# Mutating a minibinder against Cas5b

The target is the type I-B CRISPR-associated protein Cas5b from Bacteroidota.

Target sequence: MEIKKTLVFDIWGDYAHFKKIYVTTSALTYSLPFKTSIFGLVGAIIGLDNRENKYLDYFDEANCRLAIQVINPIRILRININLSPKTGPIKDNRKPTTMEYIVKPCYRIFFSHTNDEIYNSLKENLEEKKSVYTPVLGLAHCLANFQFLGEYEIKEDNGIAVIDSILLKSEVKSLDTSSWNENQVRIQEQAMYPLEMNTTREVTKRDNILFDLNGNPIQAEVEKYYRLILKGQPVNIIMM

Starting binder sequence: MSEEEFSEVFEEFAFLLLEYIFEKKGGDFDDDDEDINLDLDREEFKELIKSFKKKGYDVSRVEKAFLN

Modelled complex:
Amino acid sequence: MEIKKTLVFDIWGDYAHFKKIYVTTSALTYSLPFKTSIFGLVGAIIGLDNRENKYLDYFDEANCRLAIQVINPIRILRININLSPKTGPIKDNRKPTTMEYIVKPCYRIFFSHTNDEIYNSLKENLEEKKSVYTPVLGLAHCLANFQFLGEYEIKEDNGIAVIDSILLKSEVKSLDTSSWNENQVRIQEQAMYPLEMNTTREVTKRDNILFDLNGNPIQAEVEKYYRLILKGQPVNIIMM
Amino acid sequence: MSEEEFSEVFEEFAFLLLEYIFEKKGGDFDDDDEDINLDLDREEFKELIKSFKKKGYDVSRVEKAFLN
């Protein structure tokens, strides 16, 4: 997919929850939205049919790419609940149960799509601050606000750059760690981040991602990134 | 009750608790509050449920699952 322009918007709220699918006894969250969480949010804004996961037909790697930037530092609130004997539906004494929420999340989304109807519908709704359905940050009660920052031309590049978005590890040739001692840097790697999902919600492509929990950009030598000027400031992103 | 049903009901309870705590904190969380720990016996749980009802929350599914 050749990408020459992108819609840039922030999403935020009081809470977010991006459920870890491999944990069934506790409700733990990843630090970042899935691509499908963003697809669901975009679909809510433009009013795509959500019956039988039809909105997923509009968002595959051939026609849609996005980048995610962490704007607010990631802070996870953990609620630990221990119920004593004879309370609860399972007769376990004092079974610890944990629920996690991201507090005051804010992410910047860089969105591109080859279908002009999808792209222009999103642009118009963002410009007018309108949403057909209620957008959320993961779970239904995690209500999302959004703010359009504009439409920007972007240019493909490679080599050493300071990357503002989360990074795909497969695009990284090397990391520059020389400056890390002087900063509040909290680099995280998340394994097996879903990049593509079919209409039966089966993950068909994965990569490891790198990001800073505090939202700091990361200097790296990369195979492919995109440059744009956002309100007079250079920004470098990796499209997923 | 299956593990999946328990997880869903627990998520409902955790959301009610989150909203209750959020309201008490005036719509914000202190940067120093990383964990909230609750150890509840049956009577404490009942009192919490009564508090949610008084504020207008729908507690029917949580009440059935944990008190019946």
């Amino acid at each position: 997919m050749e990408i020459k322009k992108t819609l840039v918007f922030d999403i935020w709220g009081d809470y977010a929850h991006f459920k870890k699918i491999y944990v069934t006894t506790s409700a733990l969250t990843y630090s970042l939205p899935f691509k499908t969480s963003i697809f669901g949010l975009v679909g809510a804004i433009i009013g795509l049919d959500n019956r039988e996961n039809k909105y997923l037909d509009y968002f595959d790697e051939a026609n849609c790419r996005l980048a995610i930037q962490v704007i607010n530092p990631i802070r996870i609130l953990r609620i630990n609940i221990n119920l004593s004997p004879k309370t609860g539906p399972i007769k376990d004494n004092r079974k610890p149960t944990t629920m996690e929420y991201i507090v005051k999340p804010c992410y910047r989304i860089f969105f591109s799509h080859t279908n002009d109807e999808i792209y222009n519908s999103l642009k118009e709704n963002l410009e007018e601050k309108k949403s057909v359905y209620t957008p959320v940050l993961g779970l239904a009660h995690c209500l999302a606000n959004f703010q359009f920052l504009g439409e920007y031309e972007i240019k493909e590049d490679n080599g050493i750059a300071v990357i503002d978005s989360i990074l795909l590890k497969s695009e990284v040739k090397s990391l520059d760690t020389s400056s890390w001692n002087e900063n509040q840097v909290r680099i995280q790697e998340q394994a097996m981040y879903p990049l593509e999902m079919n209409t039966t919600r089966e993950v068909t492509k994965r990569d490891n991602i790198l990001f800073d929990l505090n939202g700091n950009p990361i200097q790296a030598e990369v195979e492919k990134y995109y440059r744009l000027i956002l309100k007079g400031q250079p920004v470098n992103i990796i499209m997923m | 009750m299956s593990e999946e049903e328990f997880s869903e009901v627990f998520e409902e309870f955790a959301f009610l608790l989150l909203e209750y705590i959020f309201e008490k904190k005036g719509g914000d969380f202190d940067d120093d509050d990383e964990d909230i720990n609750l150890d509840l016996d049956r009577e404490e749980f009942k009192e919490l449920i009564k508090s949610f009802k008084k504020k207008g929350y729908d507690v029917s599914r949580v009440e059935k699952a944990f008190l019946n």

Every structure and outcome here is a computed prediction, and none rests on a binding measurement.

## 1. F6L and F10I

Do F6L and F10I push the binder's affinity up or down?

Prediction: Neither, it seems. In the binder's first helix, Phe6 rests on target Pro89 and Ile90, and Leu6 keeps only the proline. Binder Phe10 lies against target Thr97, Thr98 and Met99, whereas Ile10 just grazes Met99 and a few other residues. The thinner contacts do not explain the unchanged result. The starting design remains the parent, the best design so far and the basis of the next variant.

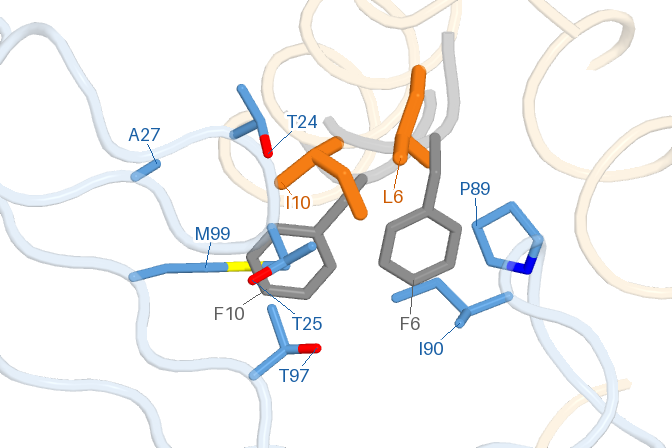
F10I and F6L, with old side chains in gray, new ones in orange and target residues, including Pro89, Ile90, Thr97 and Met99, in blue. Each close-up shows one of several predicted models, with close polar atoms joined by dashes; the text follows the consensus of the predictions, so the two can differ.

## 2. L18A, E34V and D35E

Do L18A, E34V and D35E impair binding to the target?

Prediction: No, binding is left intact. Binder Ala18, in the first helix, still touches target Tyr15 and Tyr101 as leucine does. In the binder's loop, Val34 adds packing on target Leu77 and a backbone hydrogen bond with Ile76. On the binder's strand, Glu35 trades the aspartate's salt bridge with target Arg78 for a hydrogen bond to Asn80. Gains and losses may cancel, and the parent stays.

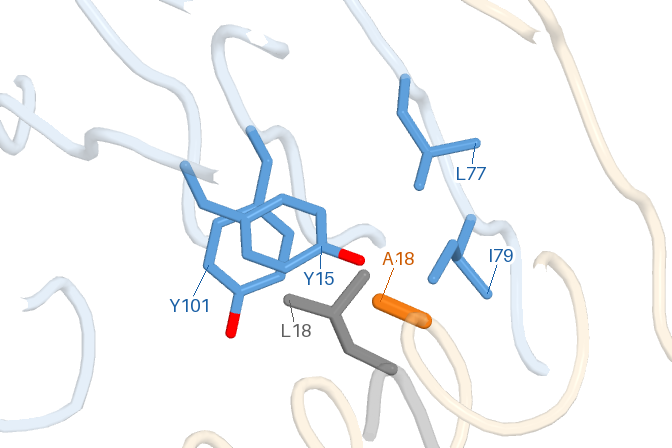
L18A beside target Tyr15, Leu77, Ile79 and Tyr101.

## 3. E3P, F15Y and L18R

Would one expect the variant with E3P, F15Y and L18R to bind less well than the parent?

Prediction: Yes, weaker binding is expected, though the variant cannot be placed reliably on the target, so its contacts are unknown. In the parent's first helix, Glu3 has no lasting partner, Phe15 meets target His141, and Leu18 meets target Tyr15 and Tyr101. Burying a charge among those rings could be costly, but the proline or the added hydroxyl could also be responsible. None is kept.

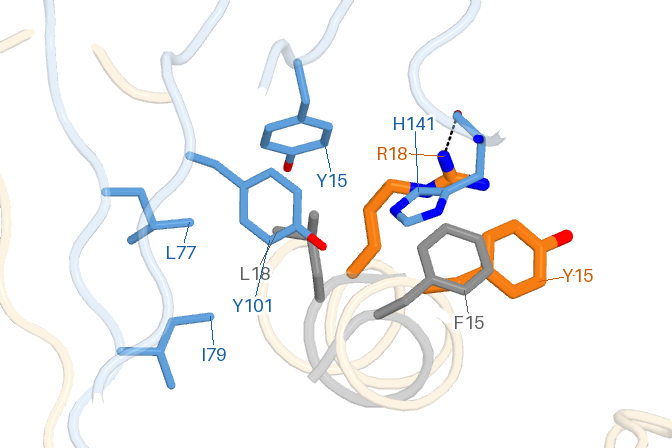
L18R and F15Y near target Tyr15, Tyr101 and His141.

## 4. F10M

Does F10M move affinity up or down?

Prediction: Up. Binder Phe10 lies on target Thr97, Thr98 and Met99. Methionine keeps Thr97 and reaches target Ile81 and Leu83 instead of the other two. A flexible, unbranched side chain probably fits this hydrophobic patch better than a rigid ring or the shorter isoleucine of variant 1. This variant becomes the parent.

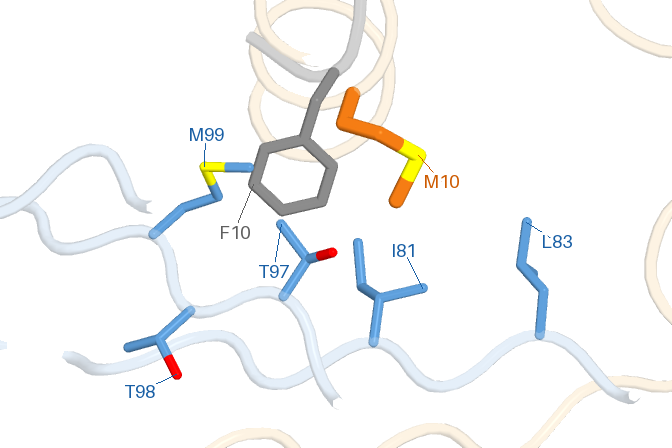
F10M among target Ile81, Leu83, Thr97, Thr98 and Met99.

## 5. L17V and D35N

Is binding impaired by L17V and D35N?

Prediction: No, it improves. In the binder's first helix, Leu17 only brushes target Ile79, and Val17 brushes both Ile79 and Ile81. On the binder's strand, Asp35 makes only glancing contacts in this parent, while neutral Asn35 hydrogen-bonds to target Asn80. Binder Leu38 also settles against target Ile81. The new hydrogen bond may help, but the two mutations cannot be judged separately. Both are carried forward.

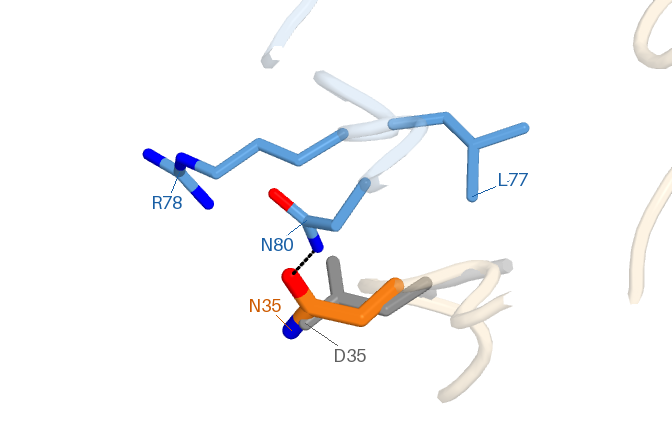
D35N beside target Leu77, Arg78 and Asn80.

## 6. E3Y and L40F

Should the variant with E3Y and L40F bind less well than the parent?

Prediction: Yes, much weaker binding is anticipated. Binder Tyr3 finds target Thr24, where glutamate has no stable contact. On the binder's strand, Phe40 keeps leucine's backbone pairing with target Asn82 and Ser84 and its packing on Leu83, and adds Ile81. Meanwhile binder Met10 loses both Ile81 and Leu83. The ring may crowd the methionine out, although E3Y could share the blame. The parent is unchanged.

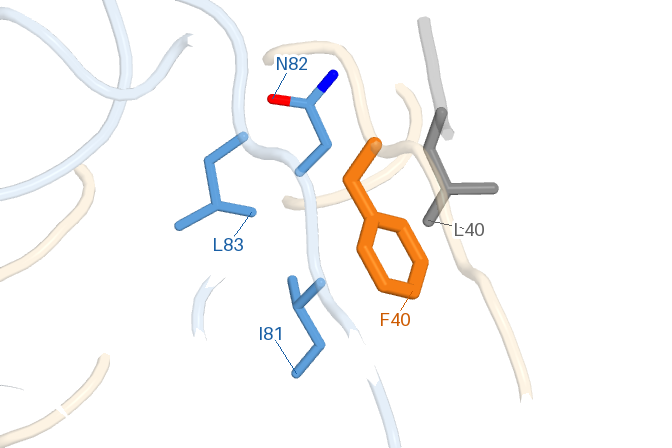
L40F next to target Ile81, Asn82 and Leu83.

## 7. A14H and L18A

Which way do A14H and L18A push affinity?

Prediction: Neither way, apparently. In the binder's first helix, Ala14 touches target Ile79 and Met99. Histidine extends that packing to Ile81, Thr97 and Thr98 and hydrogen-bonds to Thr97. Shrinking binder Leu18, however, gives up target Tyr15 and Ile79, leaving Tyr101. One change may offset the other, and neither is adopted.

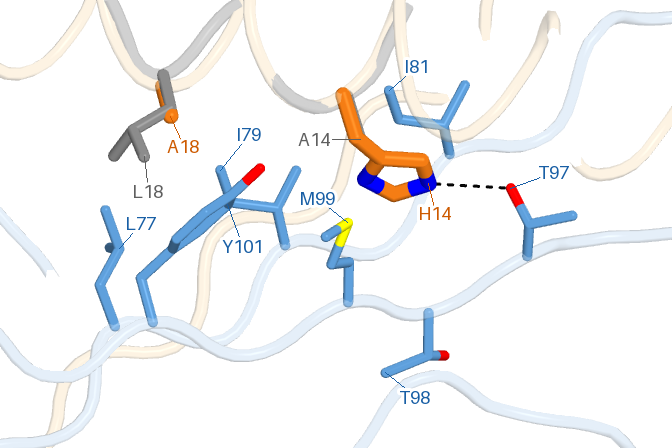
A14H and L18A with target Ile79, Ile81, Thr97, Met99 and Tyr101.

## 8. A14H and I36V

Do A14H and I36V weaken binding?

Prediction: No, binding holds about level. Binder His14 again covers more of the target than alanine, now hydrogen-bonding to both the side chain and the backbone of target Thr97. On the binder's strand, Val36 retains the backbone pairing with target Arg78 and Asn80 but loses isoleucine's packing on Leu77 and Ile79. That loss could mask a benefit from histidine. The parent stays.

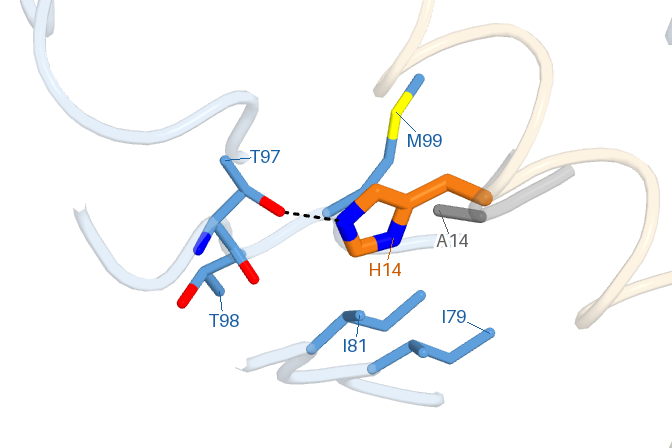
A14H facing target Ile79, Ile81, Thr97, Thr98 and Met99.

## 9. A14H, N35E and F66L

Would one anticipate weaker binding with A14H, N35E and F66L?

Prediction: No, one would anticipate better binding. Binder His14 makes the same contacts as in variant 8, this time with binder Leu18 and Ile36 both intact. Binder Glu35 keeps the hydrogen bond to target Asn80 and adds packing on Arg78. In the binder's third helix, Leu66 holds on to target Leu83 and exchanges phenylalanine's contacts with Gly88 and Pro89 for Ile90. Any of the three may contribute, and all enter the new parent.

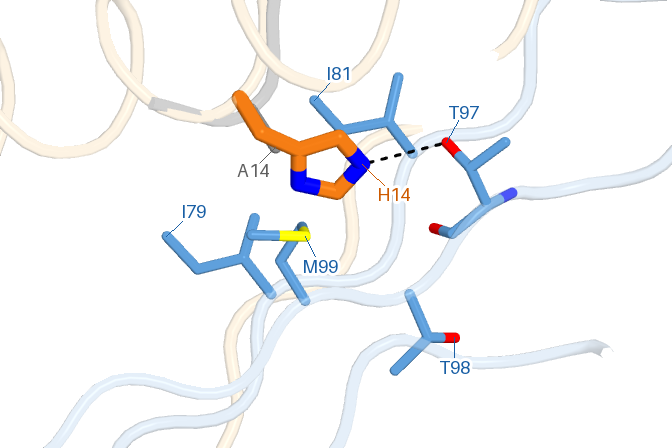
A14H with target Thr97 and the surrounding Ile79, Ile81, Thr98 and Met99.

## 10. F6D and E11I

Do F6D and E11I raise or lower affinity?

Prediction: They lower it. Binder Phe6 now rests on target Leu83 and Arg94. Aspartate forms salt bridges with target Lys91 and Arg94 but leaves Leu83. Binder Ile11 sits against target Met99, which glutamate only skims, while binder Met10 loses target Ile81 and Thr97. Exposed salt bridges may be poor compensation for hydrophobic packing, though neither mutation is tested alone. Both are dropped.

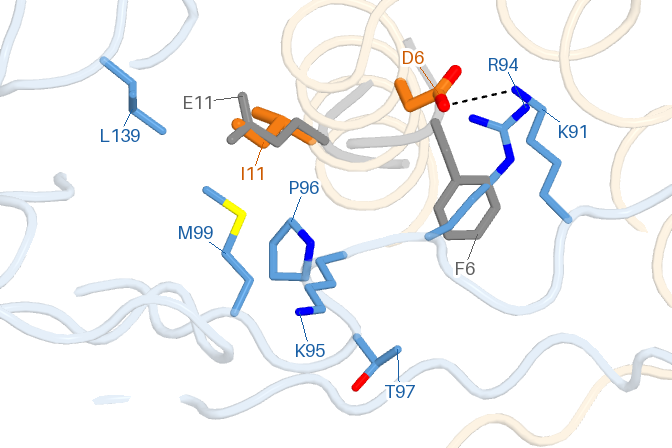
F6D and E11I near target Lys91, Arg94, Thr97 and Met99.

## 11. F45H

Does F45H impair binding?

Prediction: Yes, severely. In the binder's second helix, Phe45 lies against target Pro89, whereas histidine contacts target Leu83 and Thr87. Binder Met1 and Glu3 also lose their hold on target Arg94. Proline rings pair well with aromatic faces, and the smaller, more polar histidine probably fills this hydrophobic spot poorly. The parent keeps Phe45.

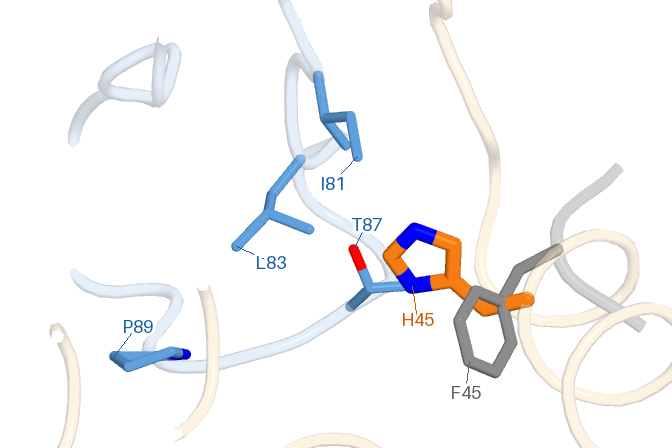
F45H among target Ile81, Leu83, Thr87 and Pro89.

## 12. H14K

Is the H14K variant expected to bind less well than the parent?

Prediction: Yes, weaker binding is expected. Binder Lys14 still touches target Ile79, Ile81 and Met99 and hydrogen-bonds to Thr97. It lacks histidine's packing on Thr97 and Thr98 and its bond to the Thr97 backbone. A compact ring that can stay neutral seems to suit this largely nonpolar site better than a charged, flexible chain. His14 is retained.

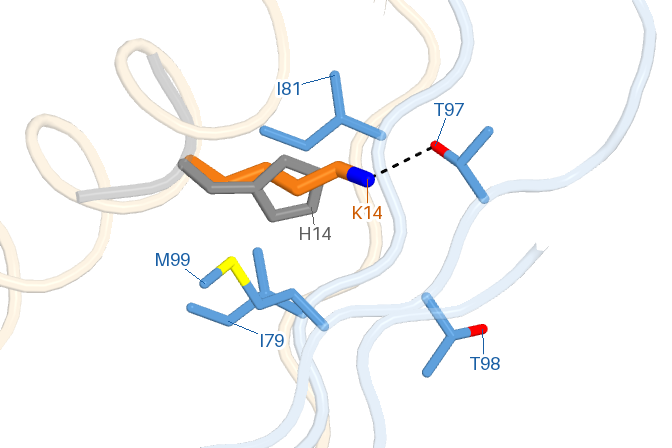
H14K against target Ile79, Ile81, Thr97, Thr98 and Met99.

## 13. M1R

Does M1R send affinity up or down?

Prediction: Down. At the binder's N-terminus, the backbone of Met1 hydrogen-bonds to target Arg94. Arginine makes no lasting contact, and the salt bridge from binder Glu3 to Arg94 disappears too. Repulsion between the two arginines is a plausible cause. The mutation is discarded.

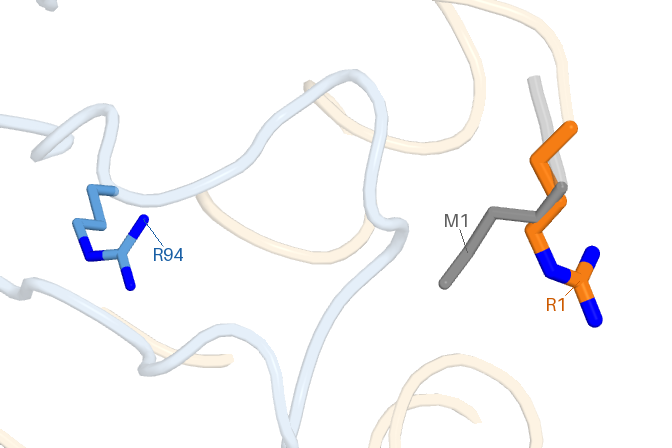
M1R near target Arg94.

## 14. D33Y and L38D

Do D33Y and L38D harm binding?

Prediction: Yes, binding is impaired. In the binder's loop, Asp33 hardly reaches target Leu77, while tyrosine lies on target Ile76 and Arg78 and hydrogen-bonds to the latter. On the binder's strand, Asp38 preserves the backbone pairing with target Asn80 and Asn82 but loses leucine's packing on Ile81. A charge beside that hydrophobic residue is the likelier culprit, although the pair is not separated. The parent stays.

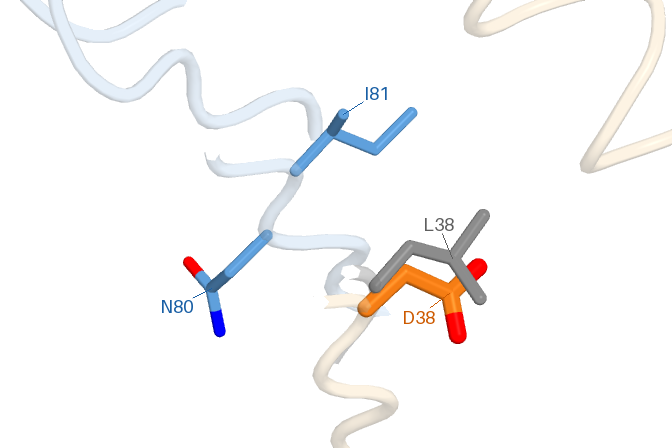
L38D beside target Asn80 and Ile81.

## 15. E3N, F6Y and F29Y

Would one expect E3N, F6Y and F29Y to leave binding weaker than the parent's?

Prediction: Yes, weaker binding is anticipated. Binder Asn3 reduces the salt bridge with target Arg94 to a hydrogen bond. Binder Tyr6 keeps Arg94 but shifts from target Leu83 to Ile90. In the binder's loop, Tyr29 packs on target Leu77 and Val103 as phenylalanine does, but loses the backbone hydrogen bond to Arg75. These modest losses may add up, and none of the mutations is kept.

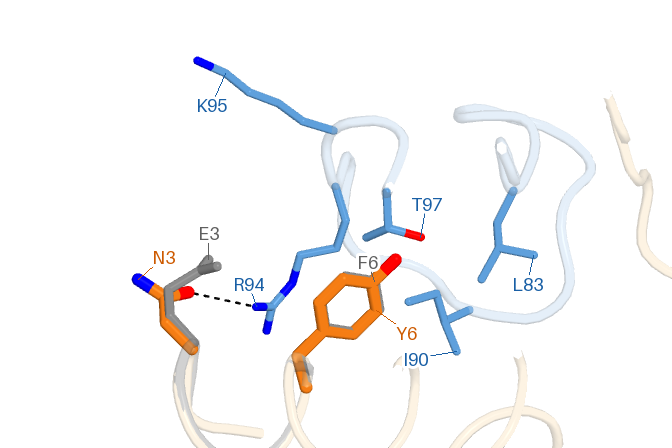
F6Y and E3N near target Leu83, Ile90 and Arg94.

## 16. E19Y

Does E19Y shift affinity up or down?

Prediction: Down, by a large margin. In the binder's first helix, Glu19 only grazes target Tyr15, and tyrosine packs against it. Further along the interface, however, binder His14 loses its hydrogen bonding to target Thr97, and binder Met10 loses target Ile81. The bulky ring may nudge the helix out of position, so that a local gain costs more valuable contacts. The parent keeps Glu19.

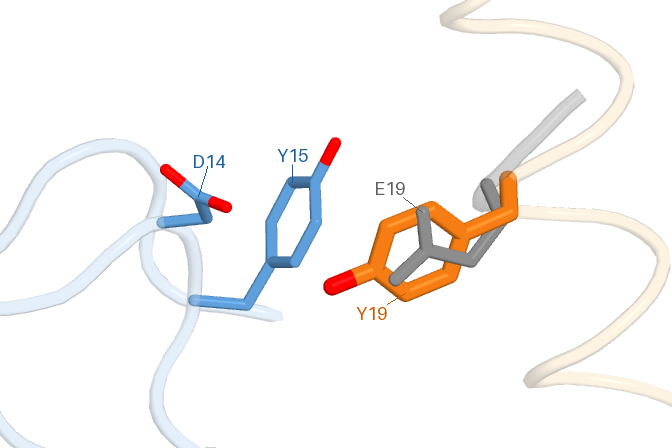
E19Y beside target Asp14 and Tyr15.

## The resulting design

Variant 9 is the best overall. It differs from the start by F10M, A14H, L17V, D35E (by way of asparagine) and F66L. It is predicted to bind far better than the starting design, and its interface is modelled with confidence.

Final binder sequence: MSEEEFSEVMEEFHFLVLEYIFEKKGGDFDDDDEEINLDLDREEFKELIKSFKKKGYDVSRVEKALLN

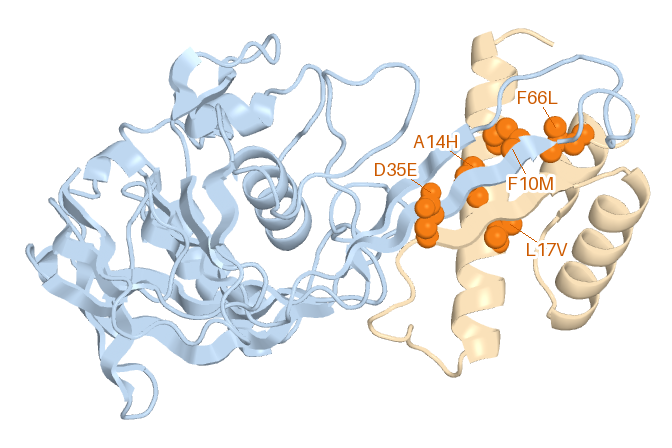
The whole final complex, with the target in pale blue, the binder in pale orange and the side chains that differ from the start as orange spheres.

## What the predictions favor

The predicted interface rests on a binder strand and a helix. Binder residues 34 to 40 pair through their backbone with target Arg78, Asn80, Asn82 and Ser84. Along that strand, the favored design has hydrophobic Ile36, Leu38 and Leu40 against target Leu77, Ile81 and Leu83, and a polar residue at 35 that reaches target Asn80.

In the binder's first helix, the predictions favor flexible methionine at 10 for target Ile81, Leu83 and Thr97, and histidine over lysine at 14, where it both packs and hydrogen-bonds to Thr97. Binder Phe6 and Leu18 add hydrophobic cover, although variants with leucine at 6 or alanine at 18 hold level. In the second helix, phenylalanine at 45, against target Pro89, is strongly preferred to histidine. Near target Arg94, the models favor an acidic residue at binder position 3 and methionine over arginine at 1.

The predictions argue against tyrosine at binder position 19 and, less certainly because other mutations accompany them, against phenylalanine at 40 and charges at 6, 18 or 38. A new contact appears to be worth little when it disturbs the packing of binder Met10 and His14.